A lysine on a helix of the target, 7,8-dihydroneopterin aldolase from Flavobacteriales bacterium, was held by both a salt bridge and a backbone hydrogen bond from the starting nanobody. All structures and binding effects here were computed, not measured.

Target: MTIVVTSSGAERKFYVMSTICLNNMEVYAYHGVFEVEQKVGQWYTVNLEIDVDFSEAAINDDLKGTIDYSKLNEIIRKEMTVKSRLIEHVAHRIANCVLETFPNIEGGTLSIAKKNPPVQGEMESVEVVIEL

Starting nanobody: QVQLVESGGGSVQAGGSLRLSCAASGSTSDYNYMAWFRQAPGKGREGVAVINNGGFSYDAVKGRFTISQDNAKNTLYLQMNSLKPEDTAMYYCAALKATRDSSGYPVLDDDDYWGQGTQVTVSS

Folding the sequences together gives this model.
Amino acid sequence: MTIVVTSSGAERKFYVMSTICLNNMEVYAYHGVFEVEQKVGQWYTVNLEIDVDFSEAAINDDLKGTIDYSKLNEIIRKEMTVKSRLIEHVAHRIANCVLETFPNIEGGTLSIAKKNPPVQGEMESVEVVIEL
Amino acid sequence: QVQLVESGGGSVQAGGSLRLSCAASGSTSDYNYMAWFRQAPGKGREGVAVINNGGFSYDAVKGRFTISQDNAKNTLYLQMNSLKPEDTAMYYCAALKATRDSSGYPVLDDDDYWGQGTQVTVSS
């Protein structure tokens, strides 16, 4: 966080980097190419990090200039209900919807982790990660 | 058509064990998978274990619950060990039919059959 003082002496806070994070969203969904995945389903963990300059919203206590994280949550949960073969495709749909809805996003990261992957061997999850 | 009747539920203290049974009447040969699901109050239904040739348990219960099948008795089992209060739920047996469309993907609207459930309550 960077603080900038104007020539009038008024303090204006200028965040060099500001980020909104939705952490560890647990969603039960039915994605996959195997029959058992689409019939039984499994838990997914979704993480979204978005880079957005919310300095004016933070300074003024005003919803303008920030992003409503309840809308982000809604987008993610809705897109997770649309059954898909590949979690890469689900990630693509979420990213597109988020970026179209909030064009002021400067970047970020989206991850979707599938728990209980039906693969040989033991692993906690399979995760796809995309940069916005 | 198939009818599924679960039994073996009940109350048990944490650390205890229960064995759930699911008796099937009718032919199960048209169903690709047999499975156990559970639903706690105020939560969505989730998969617990599934079997078609070998058993598979989900992460929340891996190492503690084992699914098995006795084809001679037409019965599915869920052995539940090291029970925890978070295992408290209504447990359902399901027969899952999975067919493929012309593109080779599962047809998700196939006729699945569900039992009425058996309650498991784990006290601390």
């Amino acid at each position: 966080m960077t603080i900038v003082v104007t020539s009038s002496g008024a303090e204006r806070k200028f965040y060099v980097m500001s980020t909104i994070c939705l952490n560890n969203m647990e969603v039960y969904a039915y994605h996959g190419v195997f029959e058992v995945e689409q019939k039984v389903g499994q838990w997914y963990t979704v993480n979204l990090e978005i880079d957005v300059d919310f300095s004016e919203a933070a300074i003024n206590d005003d919803l303008k200039g920030t992003i409503d994280y309840s809308k982000l949550n809604e987008i993610i949960r809705k897109e997770m209900t649309v059954k898909s073969r590949l979690i890469e495709h689900v990630a693509h749909r979420i990213a597109n919807c988020v970026l179209e809805t909030f064009p002021n996003i400067e970047g970020g990261t989206l991850s979707i982790a599938k728990k209980n992957p039906p693969v040989q061997g033991e692993m906690e999850s399979v995760e796809v990660v995309i940069e916005l | 058509q198939v009818q599924l009747v679960e039994s073996g539920g009940g109350s048990v203290q944490a650390g205890g064990s229960l064995r759930l049974s699911c008796a099937a009447s009718g032919s199960t040969s048209d169903y690709n998978y047999m499975a156990w699901f559970r639903q706690a109050p105020g939560k969505g239904r989730e998969g617990v274990a599934v079997i078609n040739n070998g058993g598979f348990s989900y992460d929340a219960v891996k190492g503690r619950f084992t699914i098995s099948q006795d084809n001679a008795k037409n019965t599915l089992y869920l052995q539940m060990n090291s029970l925890k209060p978070e295992d408290t739920a209504m447990y359902y047996c399901a027969a899952l039919k999975a067919t493929r469309d012309s593109s080779g993907y599962p047809v998700l609207d196939d006729d699945d059959y569900w039992g009425q459930g058996t309650q498991v309550t784990v006290s601390s």

Numbering is sequential along each chain, not by an antibody scheme. That lysine, Lys39, met the binder's Asp112 and Lys97 in CDR3. On the same helix, the target's Glu35 paired with binder Arg100, Val36 lay against binder Tyr33 and Val50, and Val40 against binder Phe37 and Tyr58. Each candidate was built on the best design so far, the template.

## Candidate 1

The V107P variant was predicted to be beneficial. In CDR3, Val107 had made no stable contact, whereas the proline rested against the target's Glu35 and Gln38. The pose shifted, and Glu35 exchanged its salt bridge to binder Arg100 for a hydrogen bond to binder Thr99. Proline restricts the backbone and may have steadied the loop against the helix. This became the template.

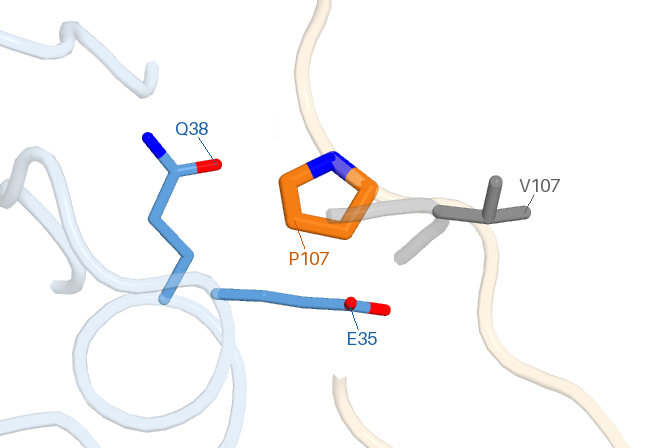
V107P with the target's Glu35 and Gln38; in the close-ups, old side chains are gray, new ones orange and target residues blue. The close-ups each come from a single predicted structure, whose polar contacts are dashed; the text counts only contacts that most of the models share.

## Candidate 2

Once F56S/R100V was in the sequence, predicted affinity was far lower. In CDR2, serine gave up the contact Phe56 had made with the target's Pro118, while Val100 still lay against the target's Phe34, as arginine had. Aromatic rings pack well on proline, so I suspect position 56, though neither mutation was tested alone.

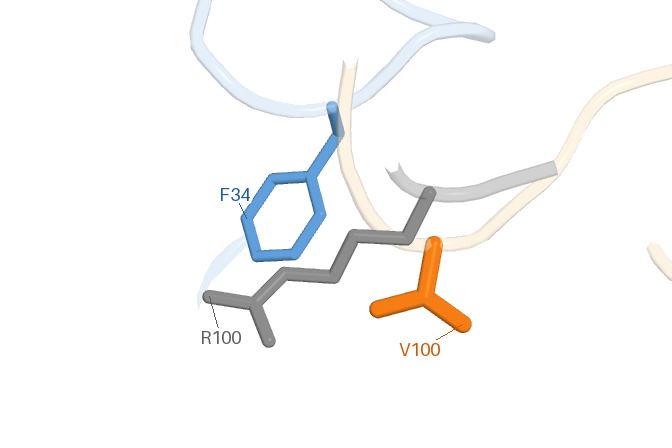
R100V near the target's Phe34, with the old binder laid onto the new pose.

## Candidate 3

Following N53S/Y58W/R100L, the target was expected to be bound less well than by the template. Position 53 made no stable contact either way. Trp58 packed on the target's Gln42 and hydrogen-bonded to its Gly41 backbone, where tyrosine had only grazed the surface. However, Leu100 scarcely reached the target's Phe34, and binder Pro107 left Glu35 and Gln38 on the helix, perhaps outweighing that gain.

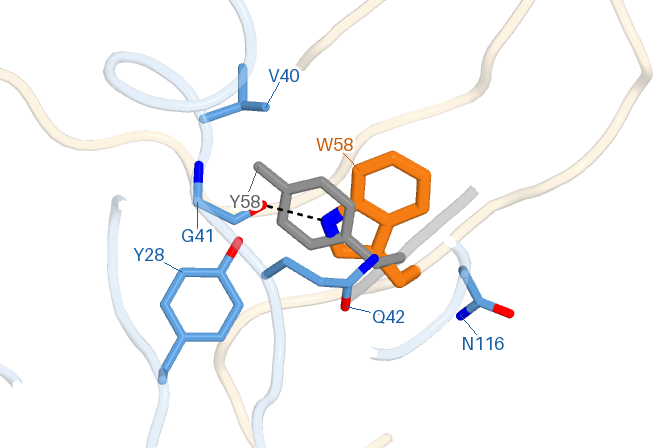
Y58W with the target's Tyr28, Val40, Gly41, Gln42 and Asn116, the old binder laid onto the new pose.

## Candidate 4

Compared with the template, the binder carrying Y58W/D59H showed a predicted gain in affinity. This time the tryptophan packed on the target's Val36 and Pro118, and binder Phe56 extended to the target's Val119 and Gln120. His59, like the aspartate, only brushed the target's Asn116. The larger ring plausibly filled the nonpolar space between helix and loop, although histidine may have contributed. Both mutations were carried forward.

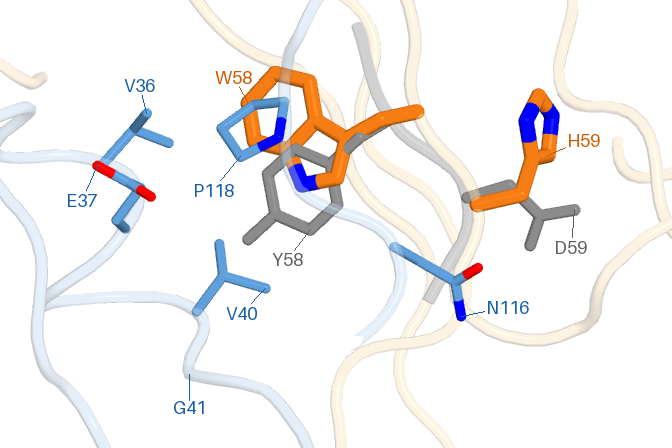
Y58W/D59H with the target's Val36, Glu37, Val40, Gly41, Asn116 and Pro118.

## Candidate 5

The Y33W/R100N/D109S variant was computed to be about neutral. In CDR1, tryptophan covered the target's Val36 as tyrosine had, while Asn100 nearly let go of the target's Phe34. The target's Lys39 gained a hydrogen bond to the Ser109 backbone and packing from binder Asp112, but binder Pro107 came off the helix. Gains and losses may have cancelled, and the template stayed.

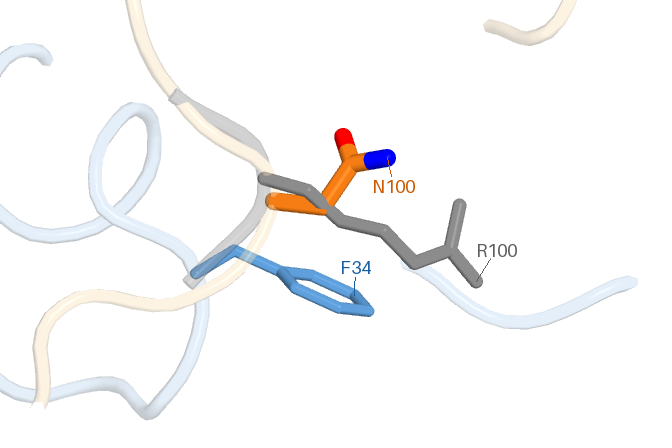
R100N beside the target's Phe34.

## Candidate 6

With F56N/T99S/R100S in place, predicted affinity fell. Asn56 lost the phenylalanine's contacts with the target's Pro118, Val119 and Gln120. Ser99 kept only the backbone hydrogen bond to the target's Glu35, and Ser100 hardly touched its Phe34. Binder Ser102 also lost hydrogen bonds to the target's Gly32 and Val33. With both CDR2 and CDR3 loosened, no single mutation could be blamed.

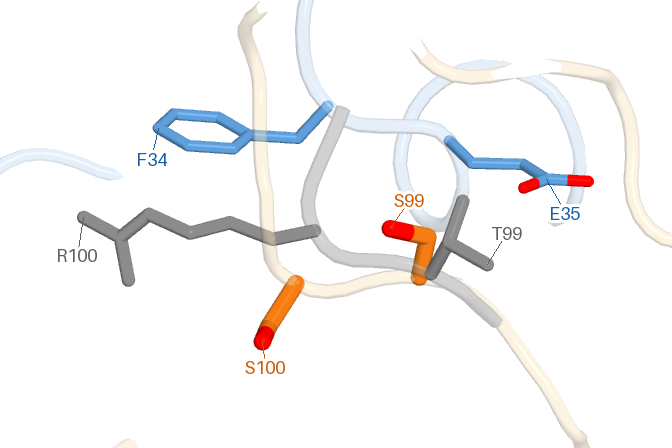
T99S/R100S with the target's Phe34 and Glu35.

## Candidate 7

After Y33L/P106S, the target was predicted to be bound far more weakly. Leucine preserved the contact with the target's Val36, and Ser106 grazed its Glu35 and Gln38, where proline had made no stable contact. Binder Phe56 withdrew from the target's Val119 and Gln120. These modest changes hardly explained so large a drop; the proline may have been holding CDR3 in shape.

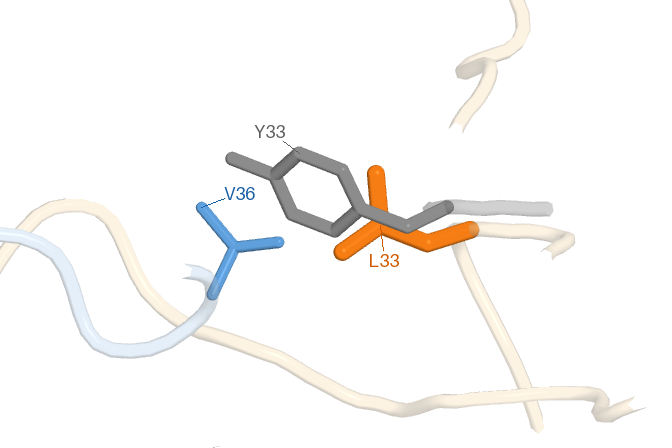
Y33L against the target's Val36.

## Candidate 8

Relative to the template, Y33L/V50A/R100L showed a gain in modelled affinity. Leu33 stayed on the target's Val36, Ala50 largely released its Val40, and position 100 moved from its Phe34 to Glu35. The pose shifted: binder Trp58 now packed on Val40 and hydrogen-bonded to the target's Asn116 backbone, and binder Asn32 bonded to Glu35.

Smaller side chains at 33 and 50 may have let the helix settle against the tryptophan. Y33L and R100L had each appeared in poorer candidates, so context seemed to matter. All three entered the template.

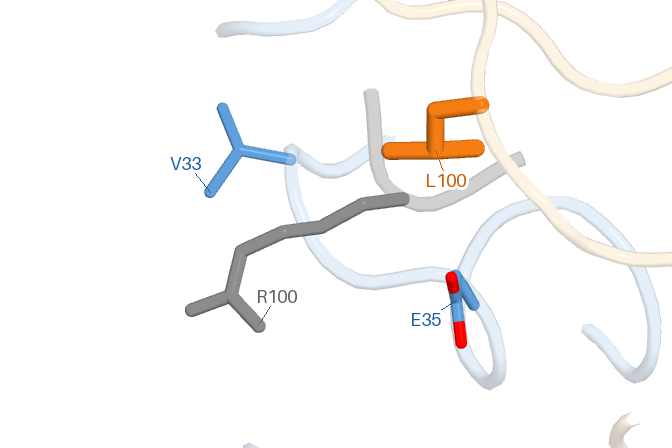
R100L with the target's Val33 and Glu35, the old binder laid onto the new pose.

## Candidate 9

The P106Q/D112Q variant was predicted to be strongly detrimental. In the new template, Pro106 packed on the target's Gln38 and Lys39, and Asp112 formed a salt bridge with that lysine. Neither glutamine made a stable contact. Binder Asp110 picked up Lys39, but apparently could not compensate, and binder Leu33 and Leu100 slipped from the target's Val36 and Glu35.

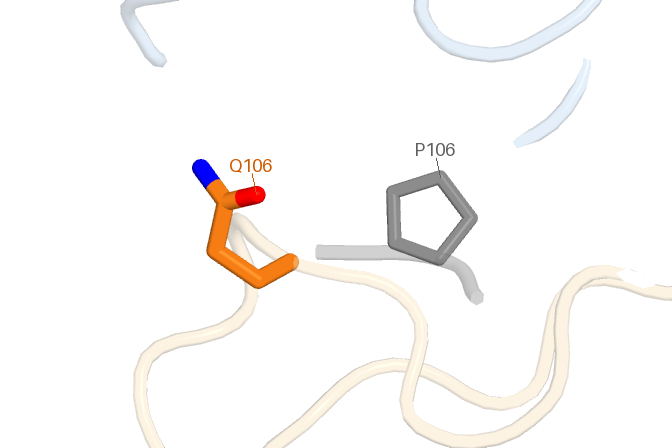
P106Q, with the old binder laid onto the new pose and no target residue close enough to draw.

## Candidate 10

Once L33F/P106M was introduced, expected affinity was much lower. Phe33 still covered the target's Val36, but methionine lost the proline's packing on Lys39 of the helix and only skimmed Gln38. Binder Asn32 also lost its bond to the target's Glu35. Even a nonpolar replacement seemed a poor substitute for proline's rigid ring, though Phe33 could have shared the blame.

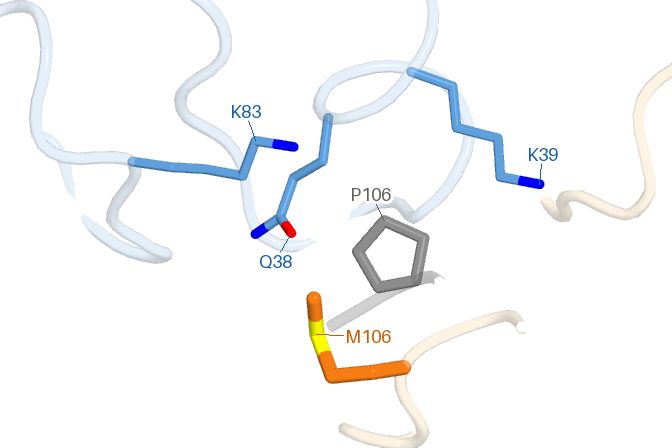
P106M with the target's Gln38, Lys39 and Lys83.

## Candidate 11

Following Y105F/L108W/D112N, predicted binding was weaker than the template's. Phe105 kept the tyrosine's contacts with the target's Gln38, Lys83 and Arg85 and added Ser84, while Trp108 reached Lys83. Asn112, however, reduced the salt bridge with the target's Lys39 to a hydrogen bond. Since packing had grown, the missing charge was my leading suspect.

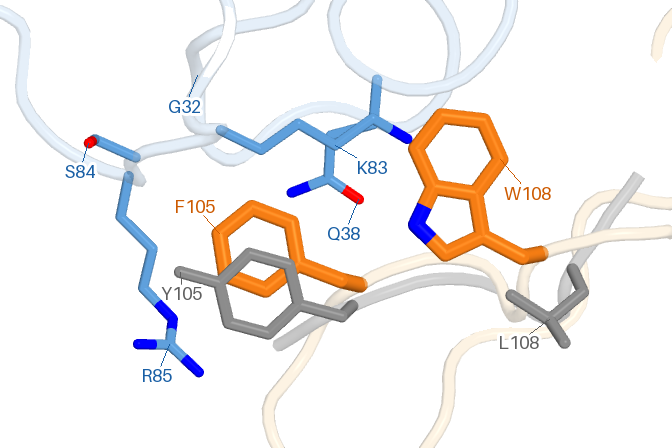
Y105F/L108W with the target's Gly32, Gln38, Lys83, Ser84 and Arg85.

## Candidate 12

Against the template, the binder carrying W58R showed a predicted loss of affinity. Arginine kept the target's Val36 and Pro118 and the bond to its Asn116 backbone, adding hydrogen bonds to Gly41 and Gln42. It gave up packing on Val40 and Asn116, and binder Phe56 left Pro118. This single mutation suggested that extra polar bonds could not replace a broad ring here, perhaps because burying a charge is costly.

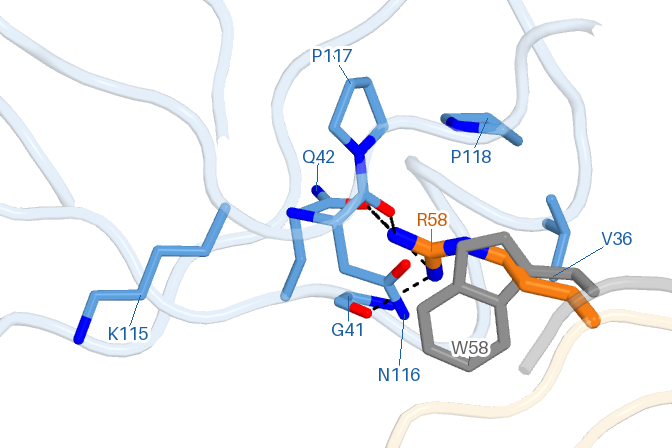
W58R with the target's Val36, Gly41, Gln42, Lys115, Asn116, Pro117 and Pro118.

## Candidate 13

The F56V/W58D variant was computed to be severely detrimental. Val56 no longer reached the target's Pro118, and Asp58 retained only a glancing contact with its Asn116. Removing both CDR2 rings probably left the nonpolar patch of target Val36, Val40 and Pro118 poorly covered.

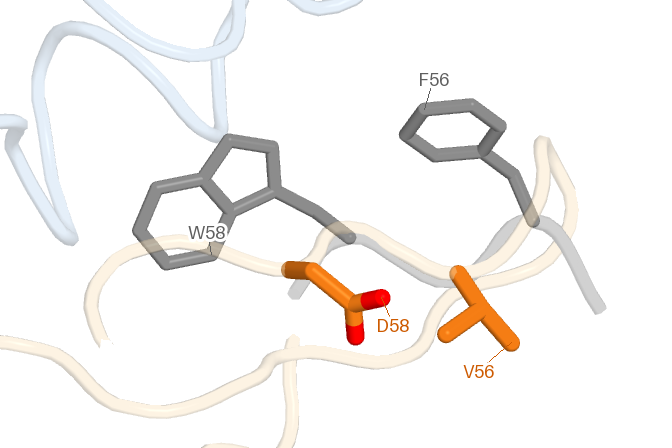
F56V/W58D, with the old binder laid onto the new pose and no target residue close enough to draw.

## Candidate 14

With G104S/Y105T in the sequence, predicted affinity was essentially unchanged. The backbone hydrogen bond at 104 moved from the target's Gln38 to Lys83, and threonine lost nearly all the tyrosine's packing. Binder Pro106 left the helix, but binder Leu100 spread onto the target's Val33, Phe34 and Gln38, possibly compensating. The template was retained.

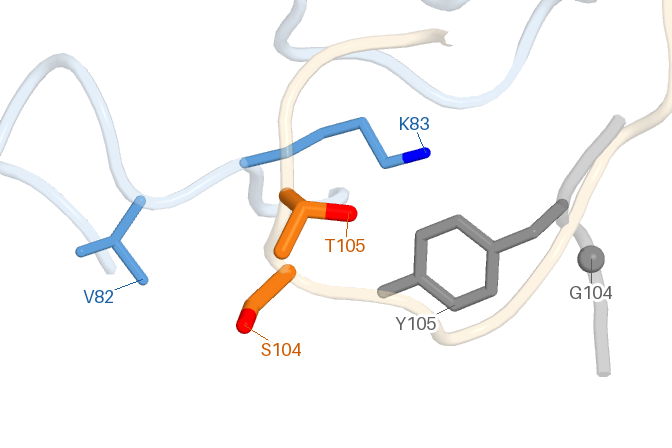
G104S/Y105T with the target's Val82 and Lys83, the old binder laid onto the new pose.

## Candidate 15

Following F56L/L96F/Y105Q, the target was expected to be bound less tightly. Phe96 packed on the target's Lys39 as leucine had, but Leu56 lost its Pro118, and Gln105 lost its Gln38, Lys83 and Arg85. The backbone bond from binder Lys97 to Lys39 also disappeared. Any of these losses might have contributed.

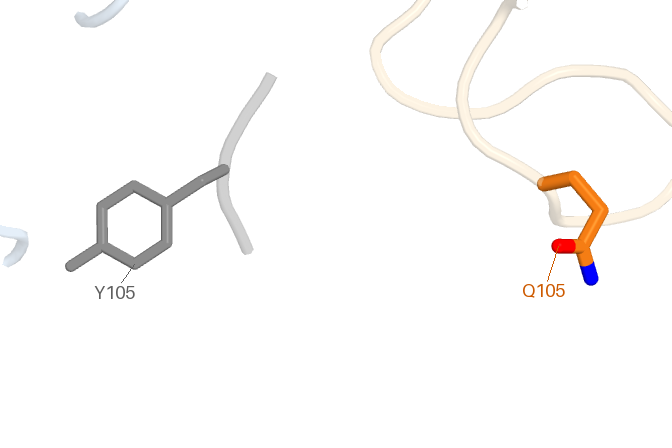
Y105Q, with the old binder laid onto the new pose and no target residue close enough to draw.

## What the target asked for

The best design was candidate 8, carrying Y33L/V50A/Y58W/D59H/R100L/V107P. It was predicted to bind far better than the start, with a confidently modelled interface.

Final nanobody: QVQLVESGGGSVQAGGSLRLSCAASGSTSDYNLMAWFRQAPGKGREGVAAINNGGFSWHAVKGRFTISQDNAKNTLYLQMNSLKPEDTAMYYCAALKATLDSSGYPPLDDDDYWGQGTQVTVSS

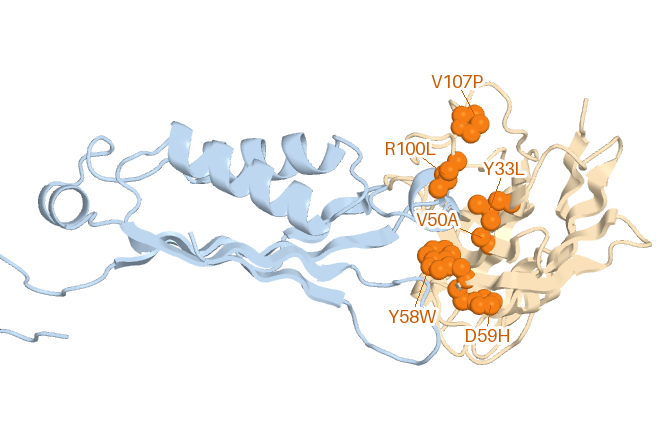
The final complex, with the target pale blue, the binder pale orange and side chains that differ from the start as orange spheres.

The predictions favored aromatic rings in CDR2: Trp58 across the target's Val36, Val40, Asn116 and Pro118, with Phe56 also on Pro118. They favored acidic partners for the target's Lys39, supplied by binder Asp109 and Asp112, and prolines at binder positions 106 and 107. Binder Leu33 on Val36 and Leu100 on Glu35 suited the helix when combined with a small Ala50. Binder Tyr105 was more negotiable, while framework Phe37 on the target's Val40, and Glu46 and Gly47 at its Tyr28, anchored both the first and final models.

The predictions argued against putting a charge at binder position 58, and against replacing Phe56, replacing Pro106 or neutralizing Asp112. Those last three warnings rested on combined mutations, so they remained inferences from repeated patterns.